The target is a PIN domain-containing protein from the Terrabacteria group: MSVPIVYDVNVLVTAAASGNSPFRSWPSPPPTSGNASADCVGVANDAAEFSLWLSPHILSNTDRVLSQLFKWEQDRVDAYLAALDAIVEQSGGEVIDPPRTVHDCPDHEDNLVLDLAAEVGALLVVSNDADLISMSPWRGTPIVTPEVFRQKVDGMRRHTRRTR

The starting design is an 82-residue minibinder: SRRRRRLLRELVRFARQAADRALTMPDELFVAVVRFEMALPDATDDELERVADALEANAGGSHDEMIEILREVADRVEERLR

Predicted starting complex, target first:
């Protein structure tokens, strides 16, 4: 029913930790933010068009960055990861550990994101990483910034409202 | 069936390619691609055959024609599920 999408670790981290994050007020977030990465997580949370897929690697790295670099208390990190798990389930995605078949990127962690995208047949990958974006389209799969994805979804939803 | 699975794989691959084009084109194409992919699991074998044939016949055609082809199957599936 839903169209699979994959978010890079940096999108999940920026969604949580950058200014205007709705995840400080989860589960009652503000209606919109100045945080395009958080808006992308909200697109999946809407469970309208897209299923969010994650891997243990993406979750583990999100945990590490928030706890070790941003110094979040573990209870806060755990609550955010639980929110992501709920969004994955609600959107119709799953947390899966894909086979390791991608070696295209110099950065091993980027290959692991693309392993997930290939396994689930993602419509697109969202990332802030310029090196990963420069590979777009990767095997026909677009890799776009959160700003580009949010803009396209906003346009899509405006169009859908006009034709209802 | 084996034919249905083959058709679905081909149509998802097409949707991926169309999504990449849709990122630089009018929002209507992106909408059509997303609705199309959402409809595929619920399309009948006849609907899959017709859309595959229509997309093949339109190869290299205009994006307006592509939008209409994708819309037709999505509209039929959505109406049936309403």
């Amino acid at each position: 029913m839903s169209v699979p999408i994959v978010y890079d670790v940096n999108v999940l981290v920026t969604a949580a930790a950058s200014g205007n994050s709705p995840f400080r007020s989860w589960p009652s977030p503000p209606p919109t933010s100045g945080n395009a990465s958080a808006d992308c997580v909200g697109v999946a949370n809407d469970a309208a068009e897209f299923s969010l897929w994650l891997s243990p690697h993406i979750l583990s790295n999100t945990d590490r960055v928030l706890s070790q670099l941003f110094k979040w208390e573990q209870d806060r990190v755990d609550a955010y990861l639980a929110a992501l798990d709920a969004i994955v389930e609600q959107s119709g995605g799953e947390v899966i550990d894909p086979p390791r078949t991608v070696h295209d990127c110099p950065d091993h962690e980027d290959n692991l994101v693309l392993d997930l995208a290939a396994e689930v047949g993602a419509l697109l990958v969202v990332s802030n990483d310029a090196d990963l974006i420069s590979m777009s389209p990767w095997r026909g799969t677009p890799i776009v910034t959160p700003e580009v994805f949010r803009q396209k979804v906003d346009g899509m939803r405006r169009h859908t409202r006009r034709t209802r | 069936s084996r034919r249905r699975r083959r058709l679905l794989r081909e149509l998802v691959r097409f949707a991926r390619q169309a999504a990449d084009r849709a990122l630089t084109m009018p929002d209507e194409l992106f909408v059509a691609v997303v609705r199309f992919e959402m409809a595929l699991p619920d399309a009948t074998d006849d609907e899959l055959e017709r859309v595959a044939d229509a997309l093949e016949a339109n190869a290299g055609g205009s994006h307006d024609e592509m939008i209409e082809i994708l819309r037709e199957v999505a509209d039929r599936v959505e109406e049936r599920l309403r």

The binder's first helix lies against target loops around Leu123 and Pro142. Its second helix runs from a target helix bearing Lys152, Met156 and His159 across to Phe50, Glu49 and Val3. Structures and outcomes alike are computed: a prediction, not an experiment, decides how each mutant fares. Mutations are in the binder, and each mutant is compared with the parent sequence, the best design so far.

What does Phe30Ile do, where the binder's ring rests against the target's Lys152 and Met156? It scores below the parent sequence, and the binder cannot be placed reliably. Isoleucine is hydrophobic too, but probably lacks the ring's reach and flat face.

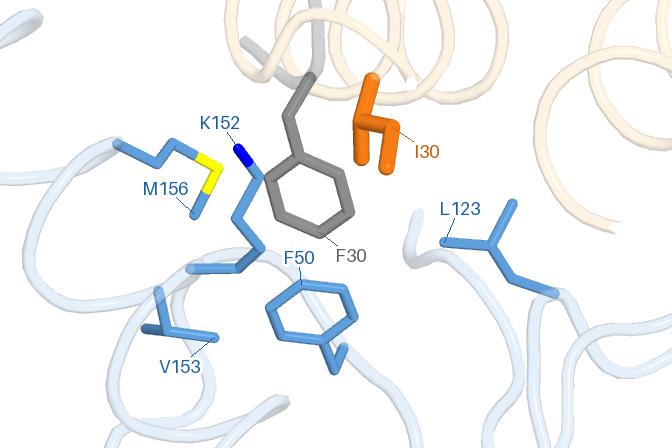
Phe30Ile overlaid on the earlier pose, with the old side chain gray, the new one orange, and target residues including Lys152 and Met156 blue. These views use one predicted model apiece and draw its polar contacts as dashes; the text follows the consensus of the predictions, so the two can differ.

How does Phe30Tyr fare against those same residues? Computed binding goes down, again without a dependable pose. Tyrosine adds only a hydroxyl, which suggests that the spot has little room or no partner for it.

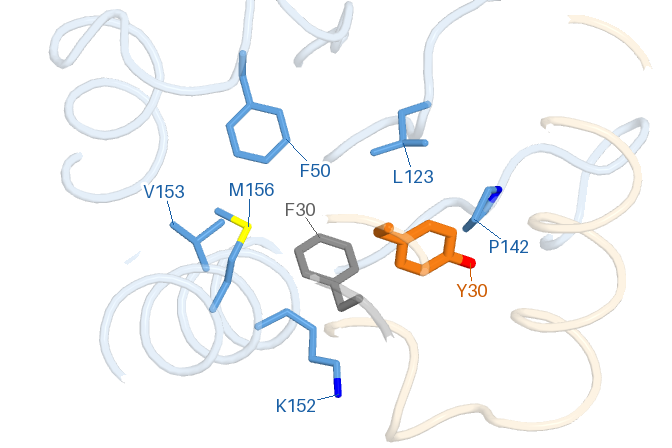
Phe30Tyr overlaid on the earlier pose, near target Phe50, Lys152 and Met156.

What about Glu28Leu, at a residue touching the target's His159? This mutant scores below the parent sequence. Its placement is uncertain, but an acidic side chain may suit the neighboring histidine better than a greasy one.

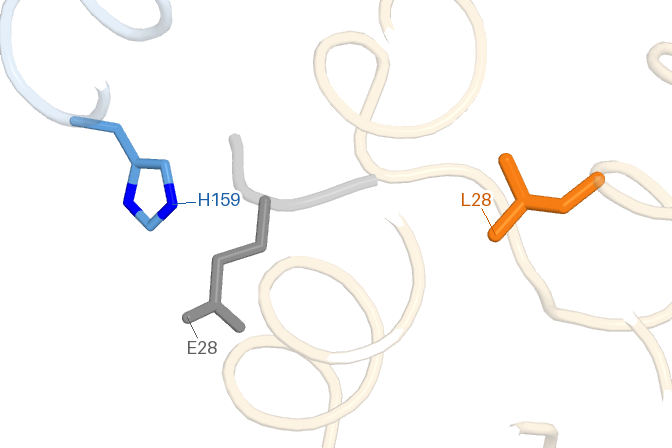
Glu28Leu overlaid on the earlier pose, beside target His159.

What happens with Asp27Thr, where aspartate forms a salt bridge with the target's Lys152 and touches Gly155? Predicted binding drops, and no clear pose emerges. Neutral threonine cannot make the salt bridge, which is the likely cost.

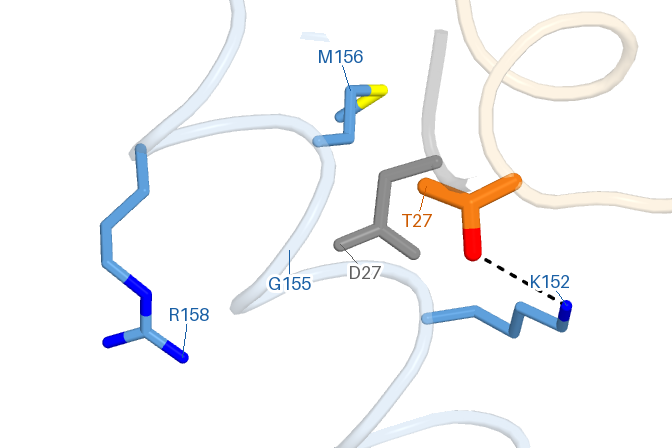
Asp27Thr with target Lys152, Gly155 and Arg158.

Does Met38His matter, at a methionine lying against the target's Glu49? It scores below the parent sequence. There are no trustworthy contacts to explain why, though a rigid ring may fit less easily than a flexible chain.

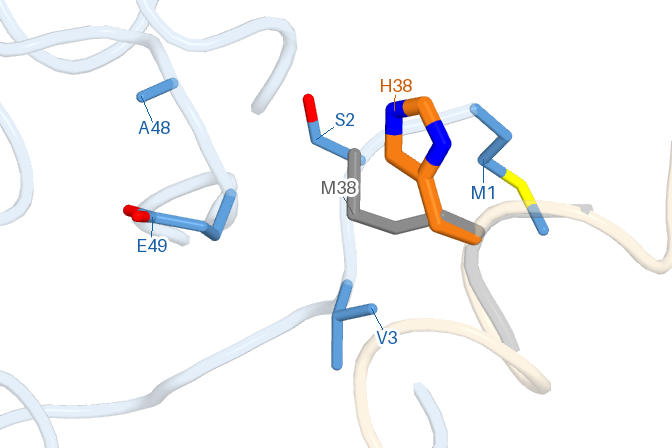
Met38His with target Met1, Ala48 and Glu49.

What comes of Glu37Trp, where glutamate touches the target's Val3? Computed binding goes up sharply, and this mutant becomes the parent sequence. Tryptophan keeps the Val3 contact and also reaches the target's Pro4 and Leu123. Its broad ring probably covers this hydrophobic patch much better than a charged side chain can.

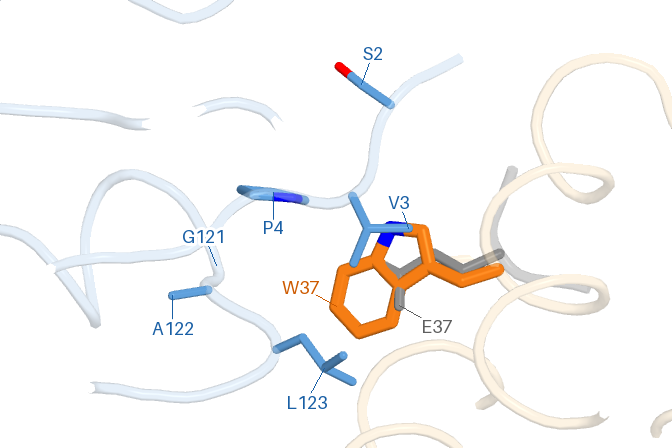
Glu37Trp with target Val3, Pro4 and Leu123.

And Pro41Ser, at a proline touching the target's Met1? It scores above the parent sequence and is carried forward. Serine still touches Met1, and the binder's Met38 gains a backbone-to-backbone hydrogen bond with that same residue. Removing proline's constraint plausibly lets the end of the helix settle into this pairing.

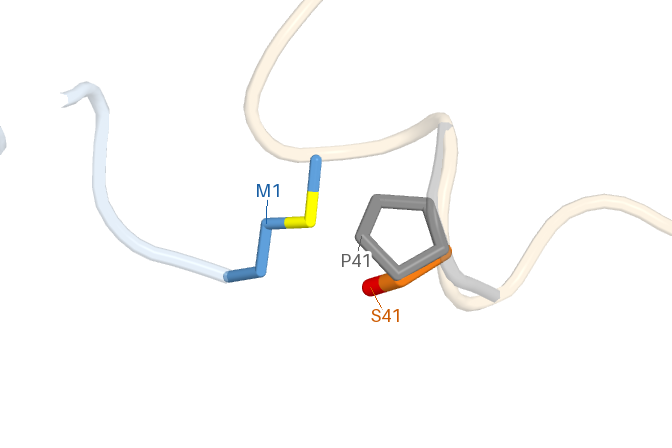
Pro41Ser beside target Met1.

How does Val12Arg + Val31Ala do, when Val12 has no lasting target contact and Val31 touches the target's Met156 and His159? Predicted binding rises, and both mutations join the parent sequence. Arg12 stays off the interface, Ala31 keeps only Met156, and the binder's Phe30 gains contact with the target's Leu124. The smaller alanine might let the helix sit closer, but neither mutation is tested alone, so neither can take the credit.

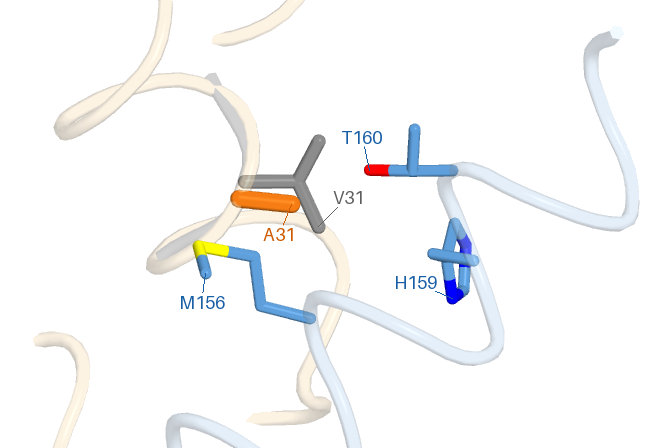
Val31Ala with target Met156, His159 and Thr160.

What does Phe30Ala do, with the ring now among the target's Phe50, Leu124, Lys152, Val153 and Met156? It scores far below the parent sequence, leaving no reliable pose. A methyl group probably leaves this largely hydrophobic pocket unfilled.

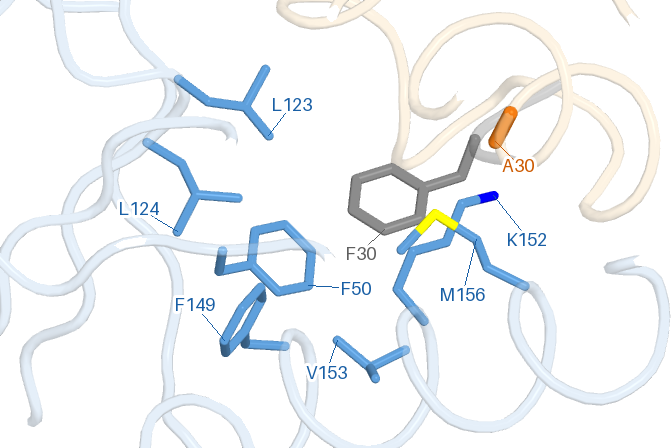
Phe30Ala with target Phe50, Leu124, Lys152, Val153 and Met156.

What about Glu28Asp, which shortens the side chain touching the target's His159? Computed binding is essentially unchanged, so glutamate stays. Aspartate keeps both the contact and the charge. Taken with the earlier leucine mutant, this suggests that polarity or charge matters more here than length.

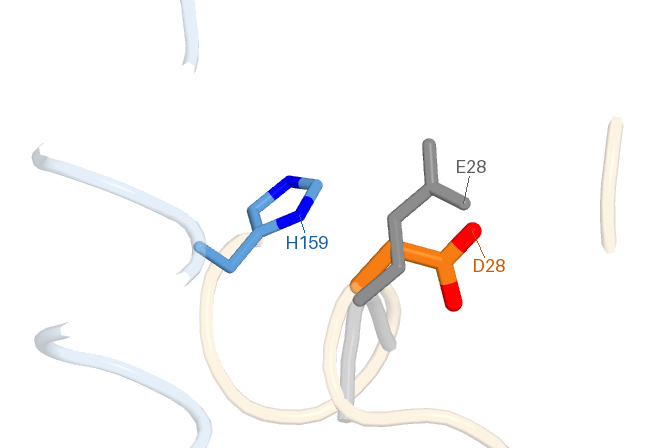
Glu28Asp beside target His159.

How does Met38Gln fare, where methionine touches the target's Glu49 and bonds through its backbone to Met1? It scores about level with the parent sequence and is not kept. Glutamine preserves the backbone bond and trades the Glu49 contact for a hydrogen bond to the backbone of the target's Ala48, apparently an even exchange.

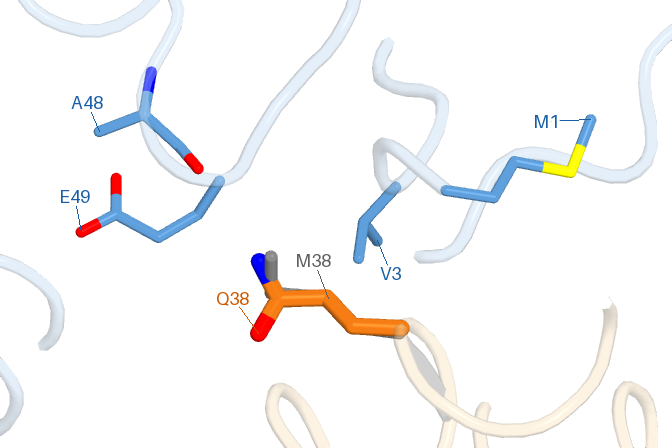
Met38Gln with target Met1, Ala48 and Glu49.

What is the effect of Arg50Ser, in the binder's third helix, where arginine makes no persistent target contact? Predicted binding hardly moves, and the parent sequence stands. Serine does not engage the target either, which probably explains the result.

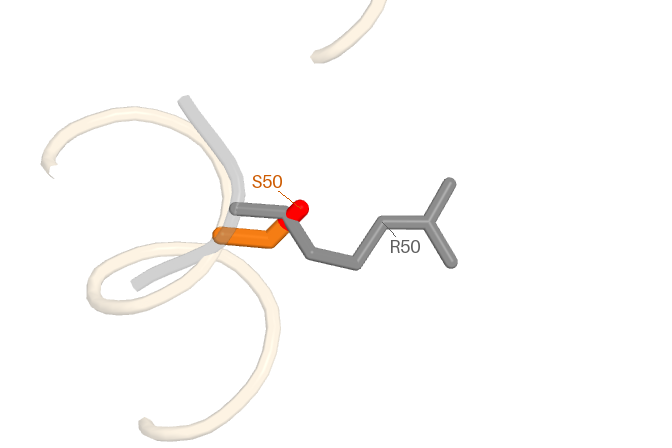
Arg50Ser, with no target residue near enough to draw.

What happens with Asp20Trp + Trp37Val, where aspartate touches the target's Pro137 and Pro142, and tryptophan covers Val3, Pro4 and Leu123? The pair scores about the same as the parent sequence and is not adopted. Trp20 keeps the prolines and adds the target's Ser136, while Val37 reaches only Val3. The binder's Arg16 also loses its hydrogen bond to the backbone of the target's Gly121. A gain at position 20 may offset a loss at 37, though the effects cannot be separated here.

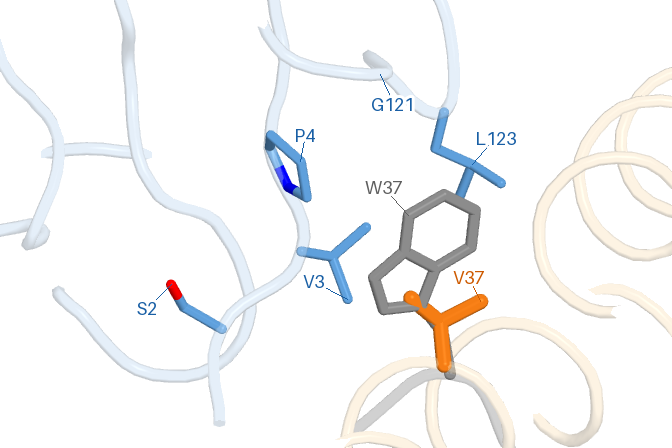
Trp37Val with target Val3, Pro4, Gly121 and Leu123.

And Leu23Glu + Phe30Gln, replacing a leucine against the target's Val144 and the ring in its Phe50 and Met156 pocket? Computed binding falls steeply, and the binder's position becomes uncertain. Both mutations bring polar groups to hydrophobic surfaces, where shedding water is probably costly. Either or both could be responsible.

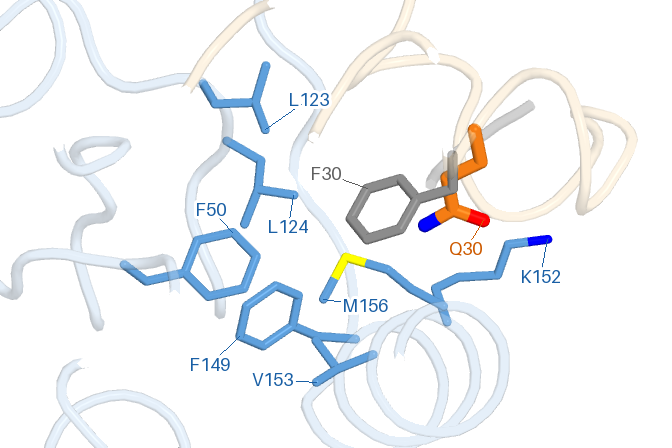
Phe30Gln overlaid on the earlier pose, near target Phe50, Leu124 and Met156.

What does Trp37His + Ala52Leu do, with tryptophan on the target's Val3, Pro4 and Leu123, and alanine off the interface? It scores below the parent sequence. His37 touches only Val3, Leu52 finds no stable target contact, and the binder's Arg16 again loses its bond to Gly121. Reduced coverage of the hydrophobic patch is a plausible cause, but Leu52 could also affect the binder's own fold.

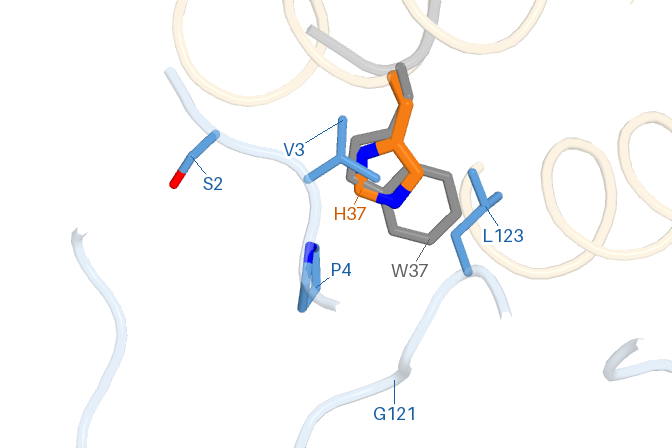
Trp37His with target Val3, Pro4, Gly121 and Leu123.

How does Phe30Tyr fare in the current parent sequence, where phenylalanine contacts the target's Phe50, Leu124, Lys152, Val153 and Met156? Predicted binding goes down by a wide margin. Tyrosine retains only Lys152 and Met156, suggesting that its hydroxyl keeps the ring from seating in the hydrophobic pocket.

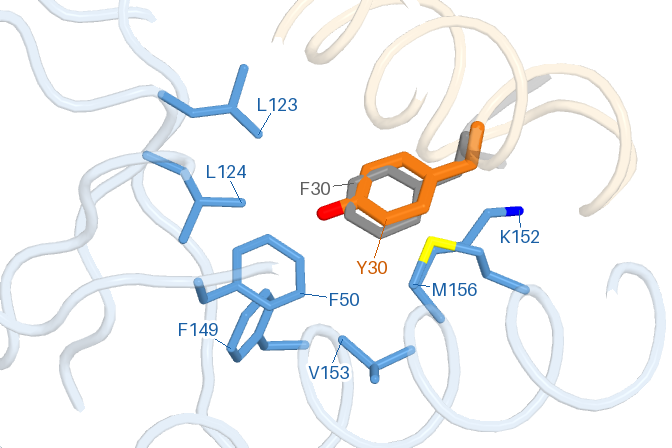
Phe30Tyr with target Phe50, Leu124, Lys152, Val153 and Met156.

The best design carries Val12Arg + Val31Ala + Glu37Trp + Pro41Ser and scores far above the start, with a confidently predicted interface: SRRRRRLLRELRRFARQAADRALTMPDELFAAVVRFWMALSDATDDELERVADALEANAGGSHDEMIEILREVADRVEERLR

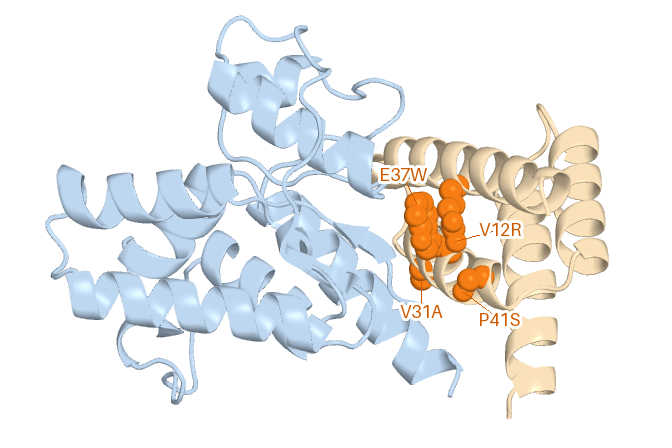
The final complex, with the target pale blue, the binder pale orange, and side chains that differ from the start as orange spheres.

Against this target, the predictions favor aromatic anchors on the binder's second helix. Position 30 wants phenylalanine in the pocket around the target's Phe50, Leu124 and Met156. Position 37 favors tryptophan, broad enough to span the target's Val3, Pro4 and Leu123.

Around these anchors, the predictions favor aspartate at binder position 27 to pair with the target's Lys152, and either acidic residue at 28 beside His159. A flexible methionine or glutamine suits 38, and serine is preferred to proline at 41. Alanine at 31 is supported only together with arginine at 12. On the first helix, the best design keeps Arg16 bonded to the target's backbone and Leu23 against its Val144.

The changes to avoid are a smaller or more polar residue at 30, even tyrosine, along with threonine at 27, leucine at 28 and histidine at 38. Shrinking the side chain at 37 also looks risky, since it gives up predicted contact with the target's hydrophobic patch.